# Designing a minibinder against Arabidopsis MsrB3

The target was the MsrB domain of peptide methionine sulfoxide reductase B3 from Arabidopsis thaliana.

Target sequence: DEEWRAILSPEQFRILRQKGTEYPGTGEYVNFDKEGVYGCVGCNAPLYKSTTKFNAGCGWPAFFEGIPGAITRTTDPDGRRIEINCATCGGHLGHVFKGEGFATPTDERHCVNSVSLKFTPA

Starting minibinder: GLSYEEVPKALDEVADFVMDNNGAPYEEFKALMLRMEKAYLEGDEREIRRTYRQLERLIEKWLRENQ

Backbone model:
Amino acid sequence: DEEWRAILSPEQFRILRQKGTEYPGTGEYVNFDKEGVYGCVGCNAPLYKSTTKFNAGCGWPAFFEGIPGAITRTTDPDGRRIEINCATCGGHLGHVFKGEGFATPTDERHCVNSVSLKFTPA
Amino acid sequence: GLSYEEVPKALDEVADFVMDNNGAPYEEFKALMLRMEKAYLEGDEREIRRTYRQLERLIEKWLRENQ
């Protein structure tokens, strides 16, 4: 936790370690369309492939599926939302929403804070 | 109302509202949230209250129109 403060910017720390939410439409990857892999900004674990990114129109990068084993899910205490985290370091990524009617293989919206991610081109 | 110390949490809650409610007019929320944040960093309490009231009205409008 003190170690994370040494390597993360204040905004990265607020979001990745303190479960903050990036303001809609402000993130680097909202309209980003390059081919590659999105990793955890804290620990560099690969999290999402660009091939699962889609335009949800929500103000954050959205993915319909994580890399196998890379993402953990935790139901929020009030039972309403499902938090998604980096399986390696526990970093907060955002939330996943299901059944919204998207024409994707999973009909899931992994709505992820850009600040939690670091892109590596293919 | 909203105290100065509550502003960061209030902005997080607005962001969460937009994330939870796909289809919300996120460009309008973005503009107001950035104005409120700037006001917070500058200590401009009048602008903080003004922008927060506008955010509340935008939330109320969306909820009314979308049940």

All structures and binding outcomes described here were predicted by computer, and none was measured in the laboratory.

Round 1. Carrying L11Y, D12L and V18L in the binder's first helix, the modelled complex appeared far less stable than with the starting design, which remained the parent. Binder Leu11 had rested on target Tyr23 and binder Val18 on target Pro24 and Trp60, while binder Asp12 had bonded to target Arg14 and the Thr21 backbone. Leucine cannot make those polar bonds, but the variant could not be placed reliably, so the cause remained open.

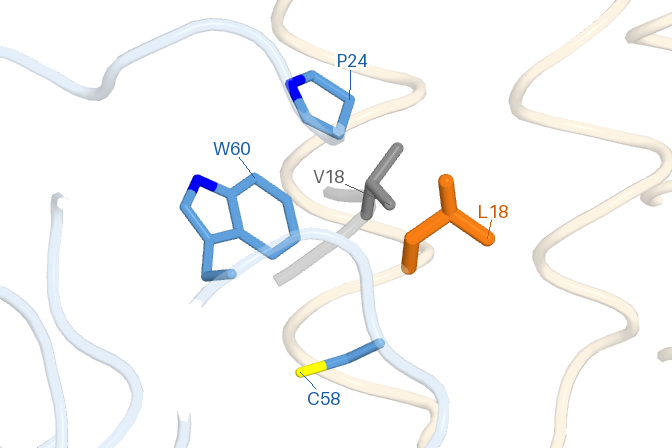
V18L beside target Pro24 and Trp60, with the old side chain gray, the new one orange and target residues blue. Throughout, dashed lines are the polar contacts of just the one model drawn; the text follows the consensus of the predictions, so the two can differ.

Round 2. A15I and D16M, both in the first helix, were predicted to improve binding and were carried forward. Binder Ala15 had reached only target Thr21, whereas isoleucine also reached Tyr23 and Trp60. Binder Met16 lay against target Arg81, giving up the aspartate's salt bridge to it and hydrogen bond to Thr21. Added nonpolar contact may have outweighed these losses and that of binder Asp12's salt bridge.

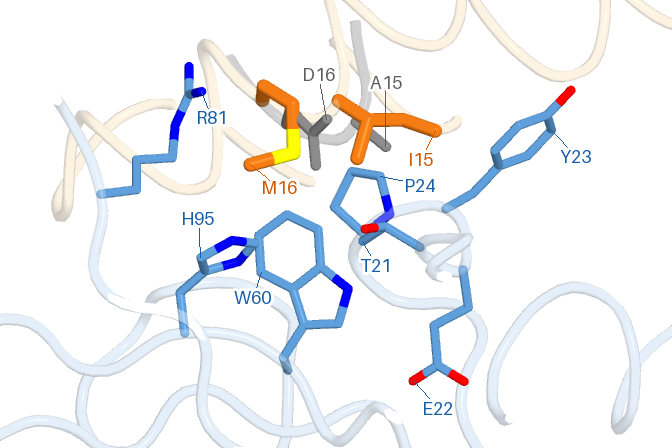
A15I and D16M among target Thr21, Tyr23, Trp60 and Arg81.

Round 3. Computationally, the binder carrying M19L and Y26D bound very unfavorably compared with the new parent. Binder Met19 had nestled among target Trp60, His95, Phe97 and Cys111, and binder Tyr26, in the second helix, had covered target Pro24, Gly25 and Gly57 to Gly59. No dependable pose emerged, though a branched leucine and a small, charged aspartate plausibly fitted these surfaces poorly.

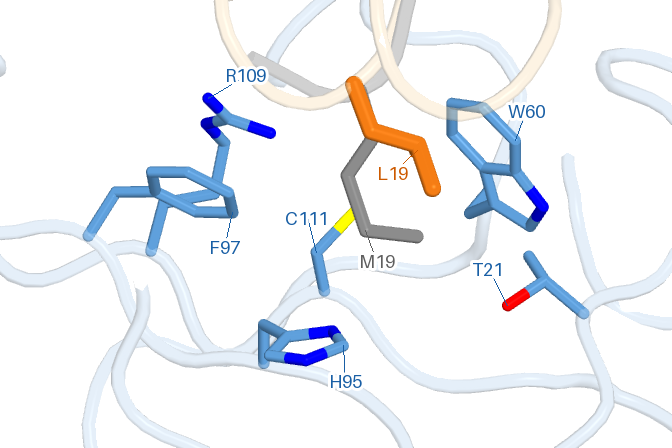
M19L laid onto the parent's pose, near target Trp60, His95, Phe97 and Cys111.

Round 4. Scoring of L11V and V18L placed their predicted binding far below the parent's. Binder Val11 met target Tyr23, which leucine had only grazed, and binder Leu18 kept valine's partners, target Pro24 and Trp60. Binder Glu37 lost its packing against target Tyr23, but the contacts did not readily explain so large a drop.

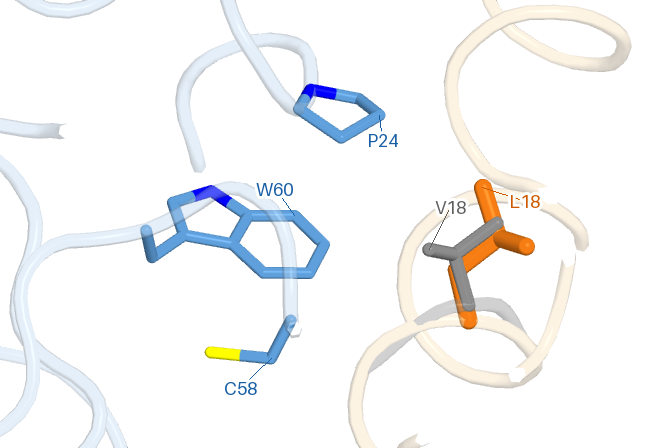
V18L next to target Pro24, Cys58 and Trp60.

Round 5. With I15N, M19F and K30I engineered in, the binder was expected to be a much looser partner. Binder Asn15 hydrogen-bonded to the target backbone but no longer reached Trp60, while binder Phe19 filled methionine's site without the backbone bond to target Arg109. In the second helix, binder Ile30 lacked lysine's bond to target Gly25. The new contacts apparently did not repay these losses.

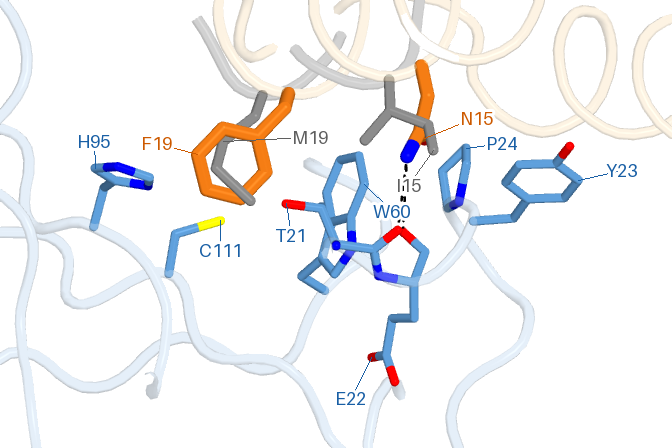
M19F and I15N with target Thr21, Glu22, Trp60 and His95.

Round 6. Carrying I15A, N22S and Y26T, the computed complex appeared less stable than the parent's. Binder Ala15 fell short of target Tyr23 and Trp60, and binder Thr26 retained only target Pro24. In the binder's loop, Ser22 lost asparagine's hydrogen bond to the backbone of target Ala56. Each side chain had shrunk, probably leaving the interface less well filled.

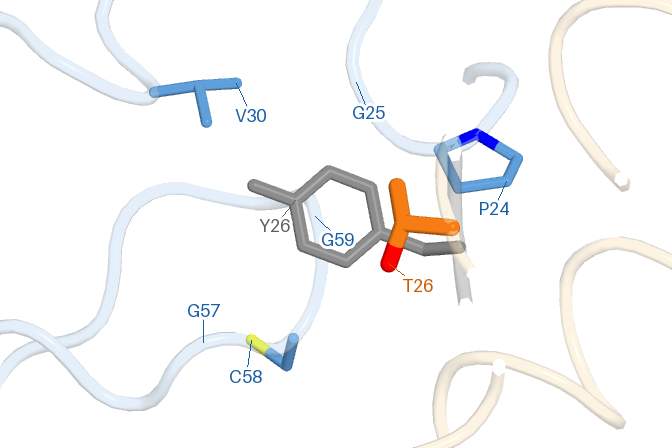
Y26T facing target Pro24, Gly25 and Gly57 to Gly59.

Round 7. M16D, Y26S and K30G were predicted to weaken binding greatly. Binder Asp16 regained its salt bridge to target Arg81. However, binder Ser26 left the target's Gly57 to Gly59 loop uncovered, binder Gly30 had no side chain to bond with target Gly25, and binder Met19 lost its backbone bond to target Arg109. A restored charge pair seemed poor compensation.

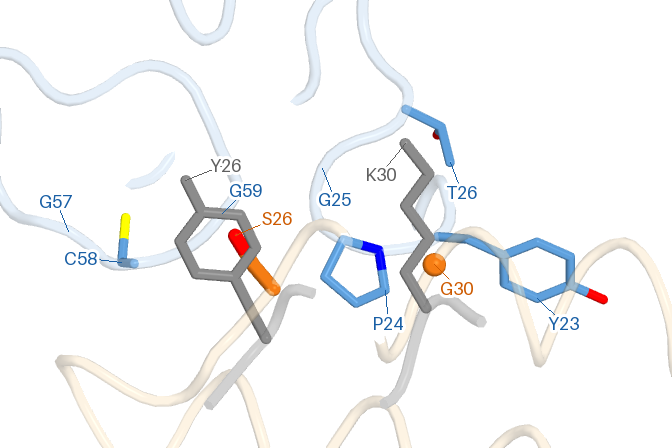
Y26S and K30G opposite target Pro24, Gly25, Thr26 and Cys58.

Round 8. In the calculation, the binder carrying N22I, G23P and E37K bound far less favorably than the parent. Binder Asn22 had hydrogen-bonded to target Ala56, and binder Glu37, in the second helix, to target Tyr23. Proline in place of flexible Gly23 may also have strained the binder's loop, but without a trustworthy pose these possibilities could not be separated.

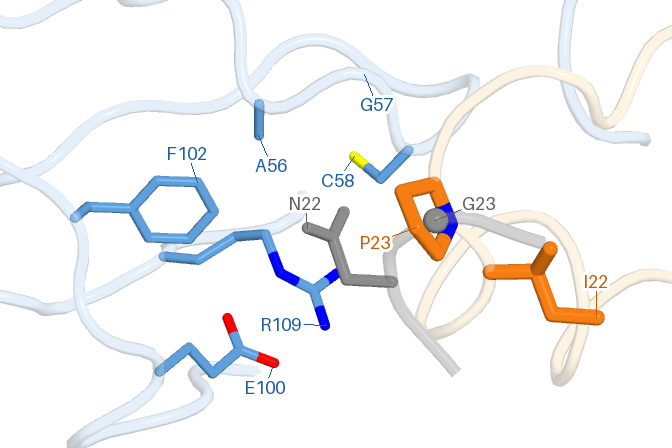
N22I and G23P laid onto the parent's pose, near target Ala56, Gly57 and Arg109.

Round 9. Predicted binding with I15K, M19I and L34Y ranked far below the parent's. Binder Lys15 lost target Trp60 and brought a positive charge near target Arg14, a likely source of repulsion. Binder Ile19 kept most of methionine's contacts but missed target His95. In the second helix, binder Tyr34 leaned on target Tyr23 as leucine had.

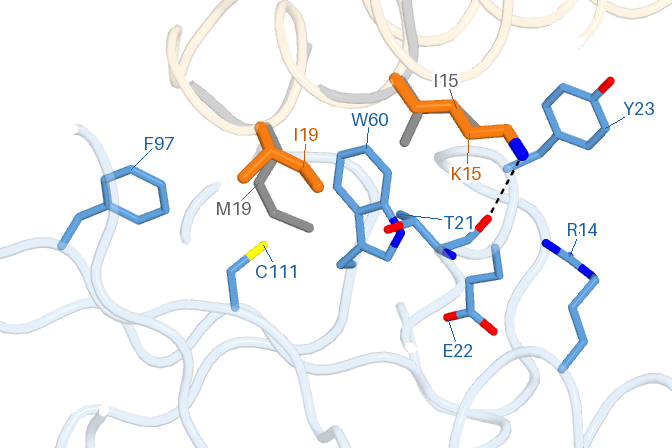
M19I and I15K with target Arg14, Thr21, Trp60 and Phe97.

Round 10. Given M19L, D20Y and N22L, the target was predicted to find the binder a far looser partner. The changes removed binder Met19 from its largely aromatic site, along with the groups that had linked binder Asp20 to target Arg81 and binder Asn22 to target Ala56. Any of these losses could have mattered, and the variant's placement was too uncertain to show new contacts.

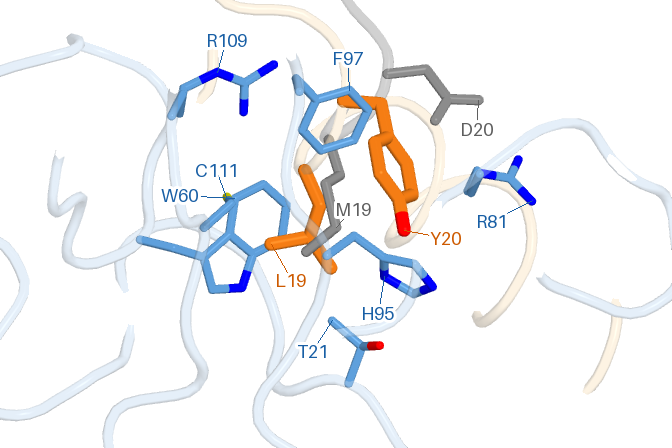
M19L and D20Y laid onto the parent's pose, beside target Trp60, Arg81 and Phe97.

Round 11. Carrying K30A and L34N, the modelled complex appeared less stable than the parent's. Binder Lys30 had lain along target Gly25 and Thr26, whereas alanine merely brushed Pro24. Binder Asn34 still touched target Tyr23, but binder Glu37 no longer packed against it. Small or polar side chains probably covered this target loop less well.

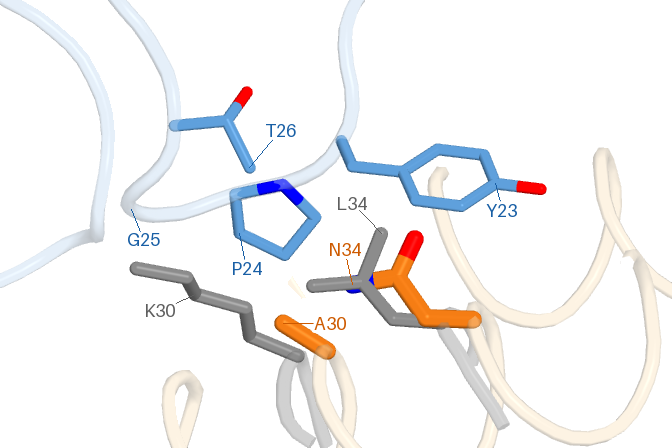
K30A and L34N along target Tyr23 to Thr26.

Round 12. L11I, K30I and E37N sharply weakened predicted binding. Both new isoleucines met target Tyr23, but binder Ile30 could not bond to target Gly25, and the shorter binder Asn37 lost glutamate's hydrogen bond to target Tyr23. Binder Tyr26 also slipped off target Gly57. Extra nonpolar contact around the target's tyrosine was apparently not enough.

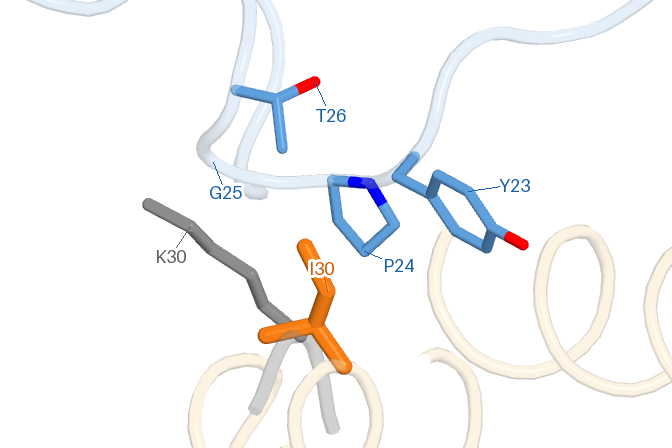
K30I beside target Tyr23, Pro24, Gly25 and Thr26.

Round 13. Computationally, the binder carrying L11T, K30A and E37M bound very unfavorably compared with the parent. Binder Thr11 reached target Tyr23 and binder Ala30 touched target Pro24, but the hydrogen bonds from positions 30 and 37 were again gone. Binder Met37 scarcely met target Tyr23 despite its length, suggesting that glutamate's polar tip helped hold that contact.

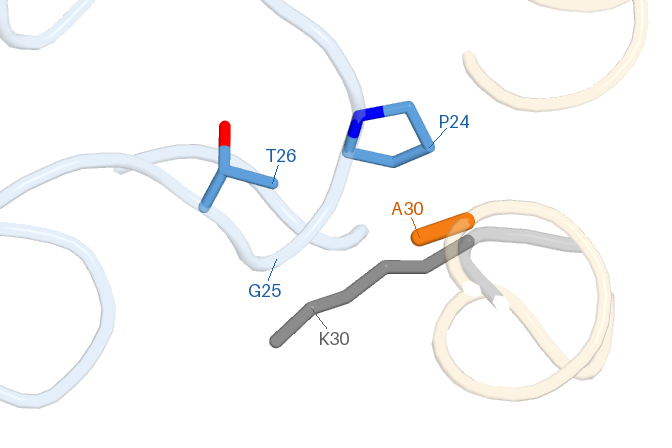
K30A near target Pro24, Gly25 and Thr26.

Round 14. Scoring of M19K, D20E and L34R put expected binding far below the parent's. Positive charges replaced binder Met19, which had sat among target Trp60, His95 and Phe97, and binder Leu34, which had rested on target Tyr23. Burying them would probably cost more than lengthening the acid facing target Arg81, although no credible pose was available to check this.

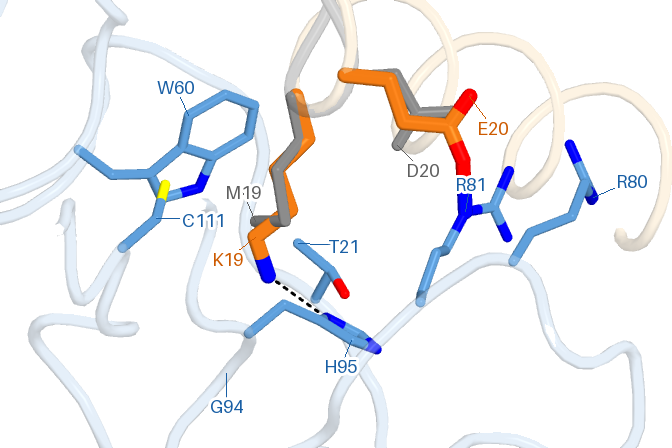
M19K and D20E laid onto the parent's pose, with target Trp60, Arg80, Arg81 and His95.

Round 15. With M16F, N22V and K30L engineered in, the binder was predicted to be a tighter partner, and it became the parent. Binder Phe16 kept target Arg81 and added His95, both offering flat groups that suit an aromatic ring. Binder Val22 stayed against target Arg109 and exchanged the Ala56 hydrogen bond for contact with Phe102. Binder Leu30 gave up target Gly25 and spanned Tyr23 and Thr26. Better nonpolar packing was the likely benefit, though no one change could be credited.

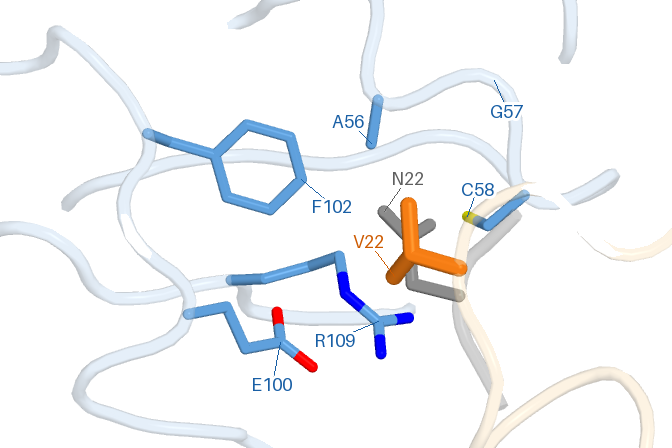
N22V among target Ala56, Phe102 and Arg109.

Round 16. Carrying L11V and V18W, the predicted complex appeared far less stable than the new parent's. Binder Leu11 had only skimmed target Tyr23, whereas binder Val18 had fitted against target Pro24 and Trp60. Tryptophan may have been too bulky for that space, but the variant gave no reliable bound structure.

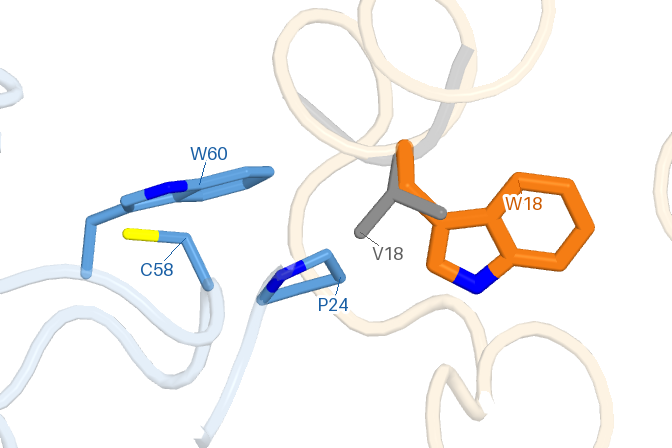
V18W laid onto the parent's pose, against target Pro24, Cys58 and Trp60.

Round 17. I15E, F16L and E37D were computed to weaken binding severely. Binder Glu15 lost target Thr21 and Trp60, and binder Leu16 held target Arg81 but not His95. Binder Asp37 preserved glutamate's charge yet lost the hydrogen bond to target Tyr23, suggesting that this contact needed reach as well as polarity.

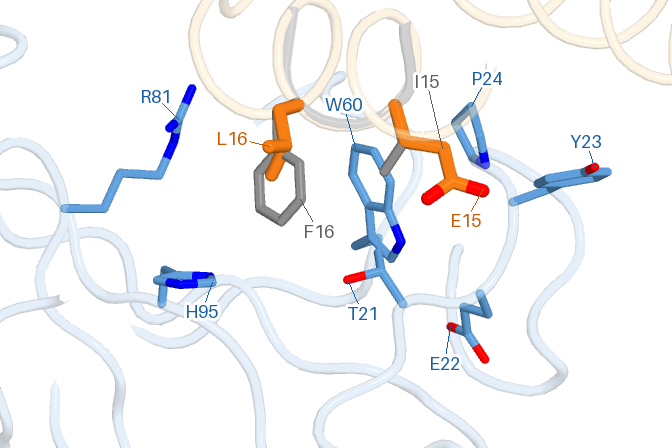
I15E and F16L with target Thr21, Tyr23, Trp60, Arg81 and His95.

Round 18. As modelled, the binder carrying V7A, I15A and Y26W bound much less favorably than the parent. Binder position 7 made no lasting target contact before or after. Binder Ala15 again lost target Tyr23 and Trp60, and binder Trp26, despite its larger ring, missed target Gly57. The return of binder Asp12's salt bridge to target Arg14 apparently could not offset the poorer packing.

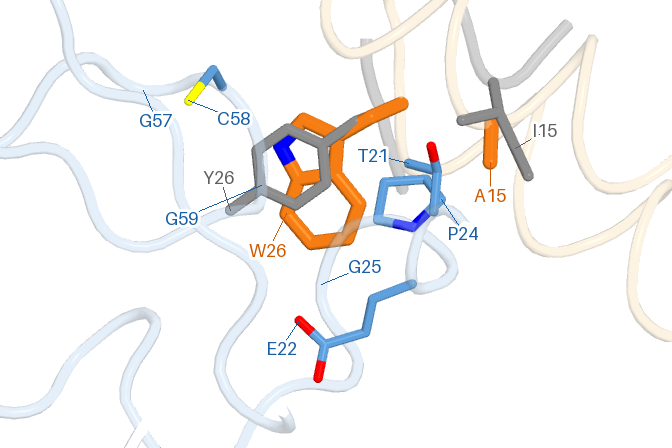
Y26W and I15A beside target Thr21, Pro24 and Gly57 to Gly59.

Round 19. Scoring of F16I and E37L placed their predicted binding far below the parent's. Isoleucine removed the binder ring that had lain against target Arg81 and His95, and leucine could not reproduce glutamate's hydrogen bond to target Tyr23. Either loss might have contributed, but the variant's position on the target was unresolved.

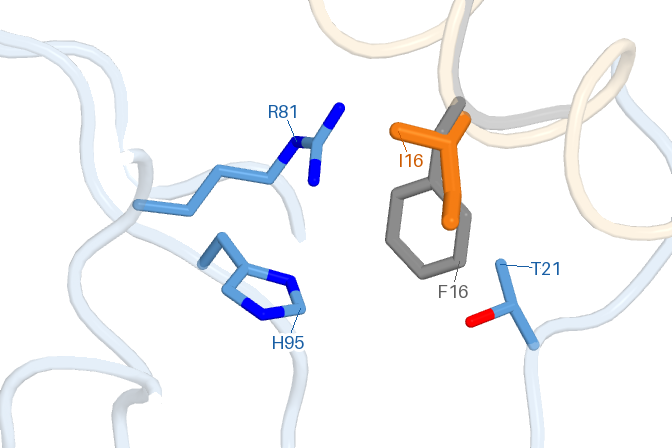
F16I laid onto the parent's pose, near target Thr21, Arg81 and His95.

The best design was that of round 15, which differed from the start by A15I, D16F, N22V and K30L. It was predicted to bind better than the starting design, with a confidently modelled interface.

Final minibinder: GLSYEEVPKALDEVIFFVMDNVGAPYEEFLALMLRMEKAYLEGDEREIRRTYRQLERLIEKWLRENQ

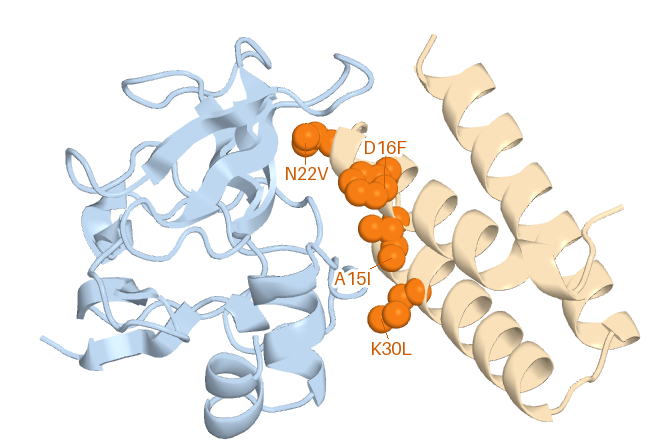
The whole final complex, with the target pale blue, the binder pale orange and the side chains changed by A15I, D16F, N22V and K30L as orange spheres.

The predictions favored a closely fitted nonpolar face on the binder's first helix: isoleucine at 15 against target Thr21, Tyr23 and Trp60, an aromatic ring at 16 against target Arg81 and His95, compact valine at 18 against target Pro24 and Trp60, and flexible, unbranched methionine at 19 among target Trp60, His95 and Phe97. Beside them, binder Asp20 paired with target Arg80 and Arg81.

In the binder's loop, the favored design set a small hydrophobe, Val22, against target Phe102 and Arg109. Its second helix laid Tyr26 across target Pro24, Gly25 and Gly57 to Gly59. Binder Leu30, Met33 and Leu34 gave target Tyr23 nonpolar neighbors, and binder Glu37 supplied a long polar side chain to hydrogen-bond with it.

The predictions disfavored binders with small, polar or charged residues at 15, larger residues at 18, glycine or alanine at 30, or any tested replacement of Met19, Tyr26 or Glu37. Hydrophobicity alone was not sufficient, since variants with leucine or isoleucine at 16, or isoleucine at 30, also fell behind. Because every round combined changes, these preferences remain inferences about individual positions.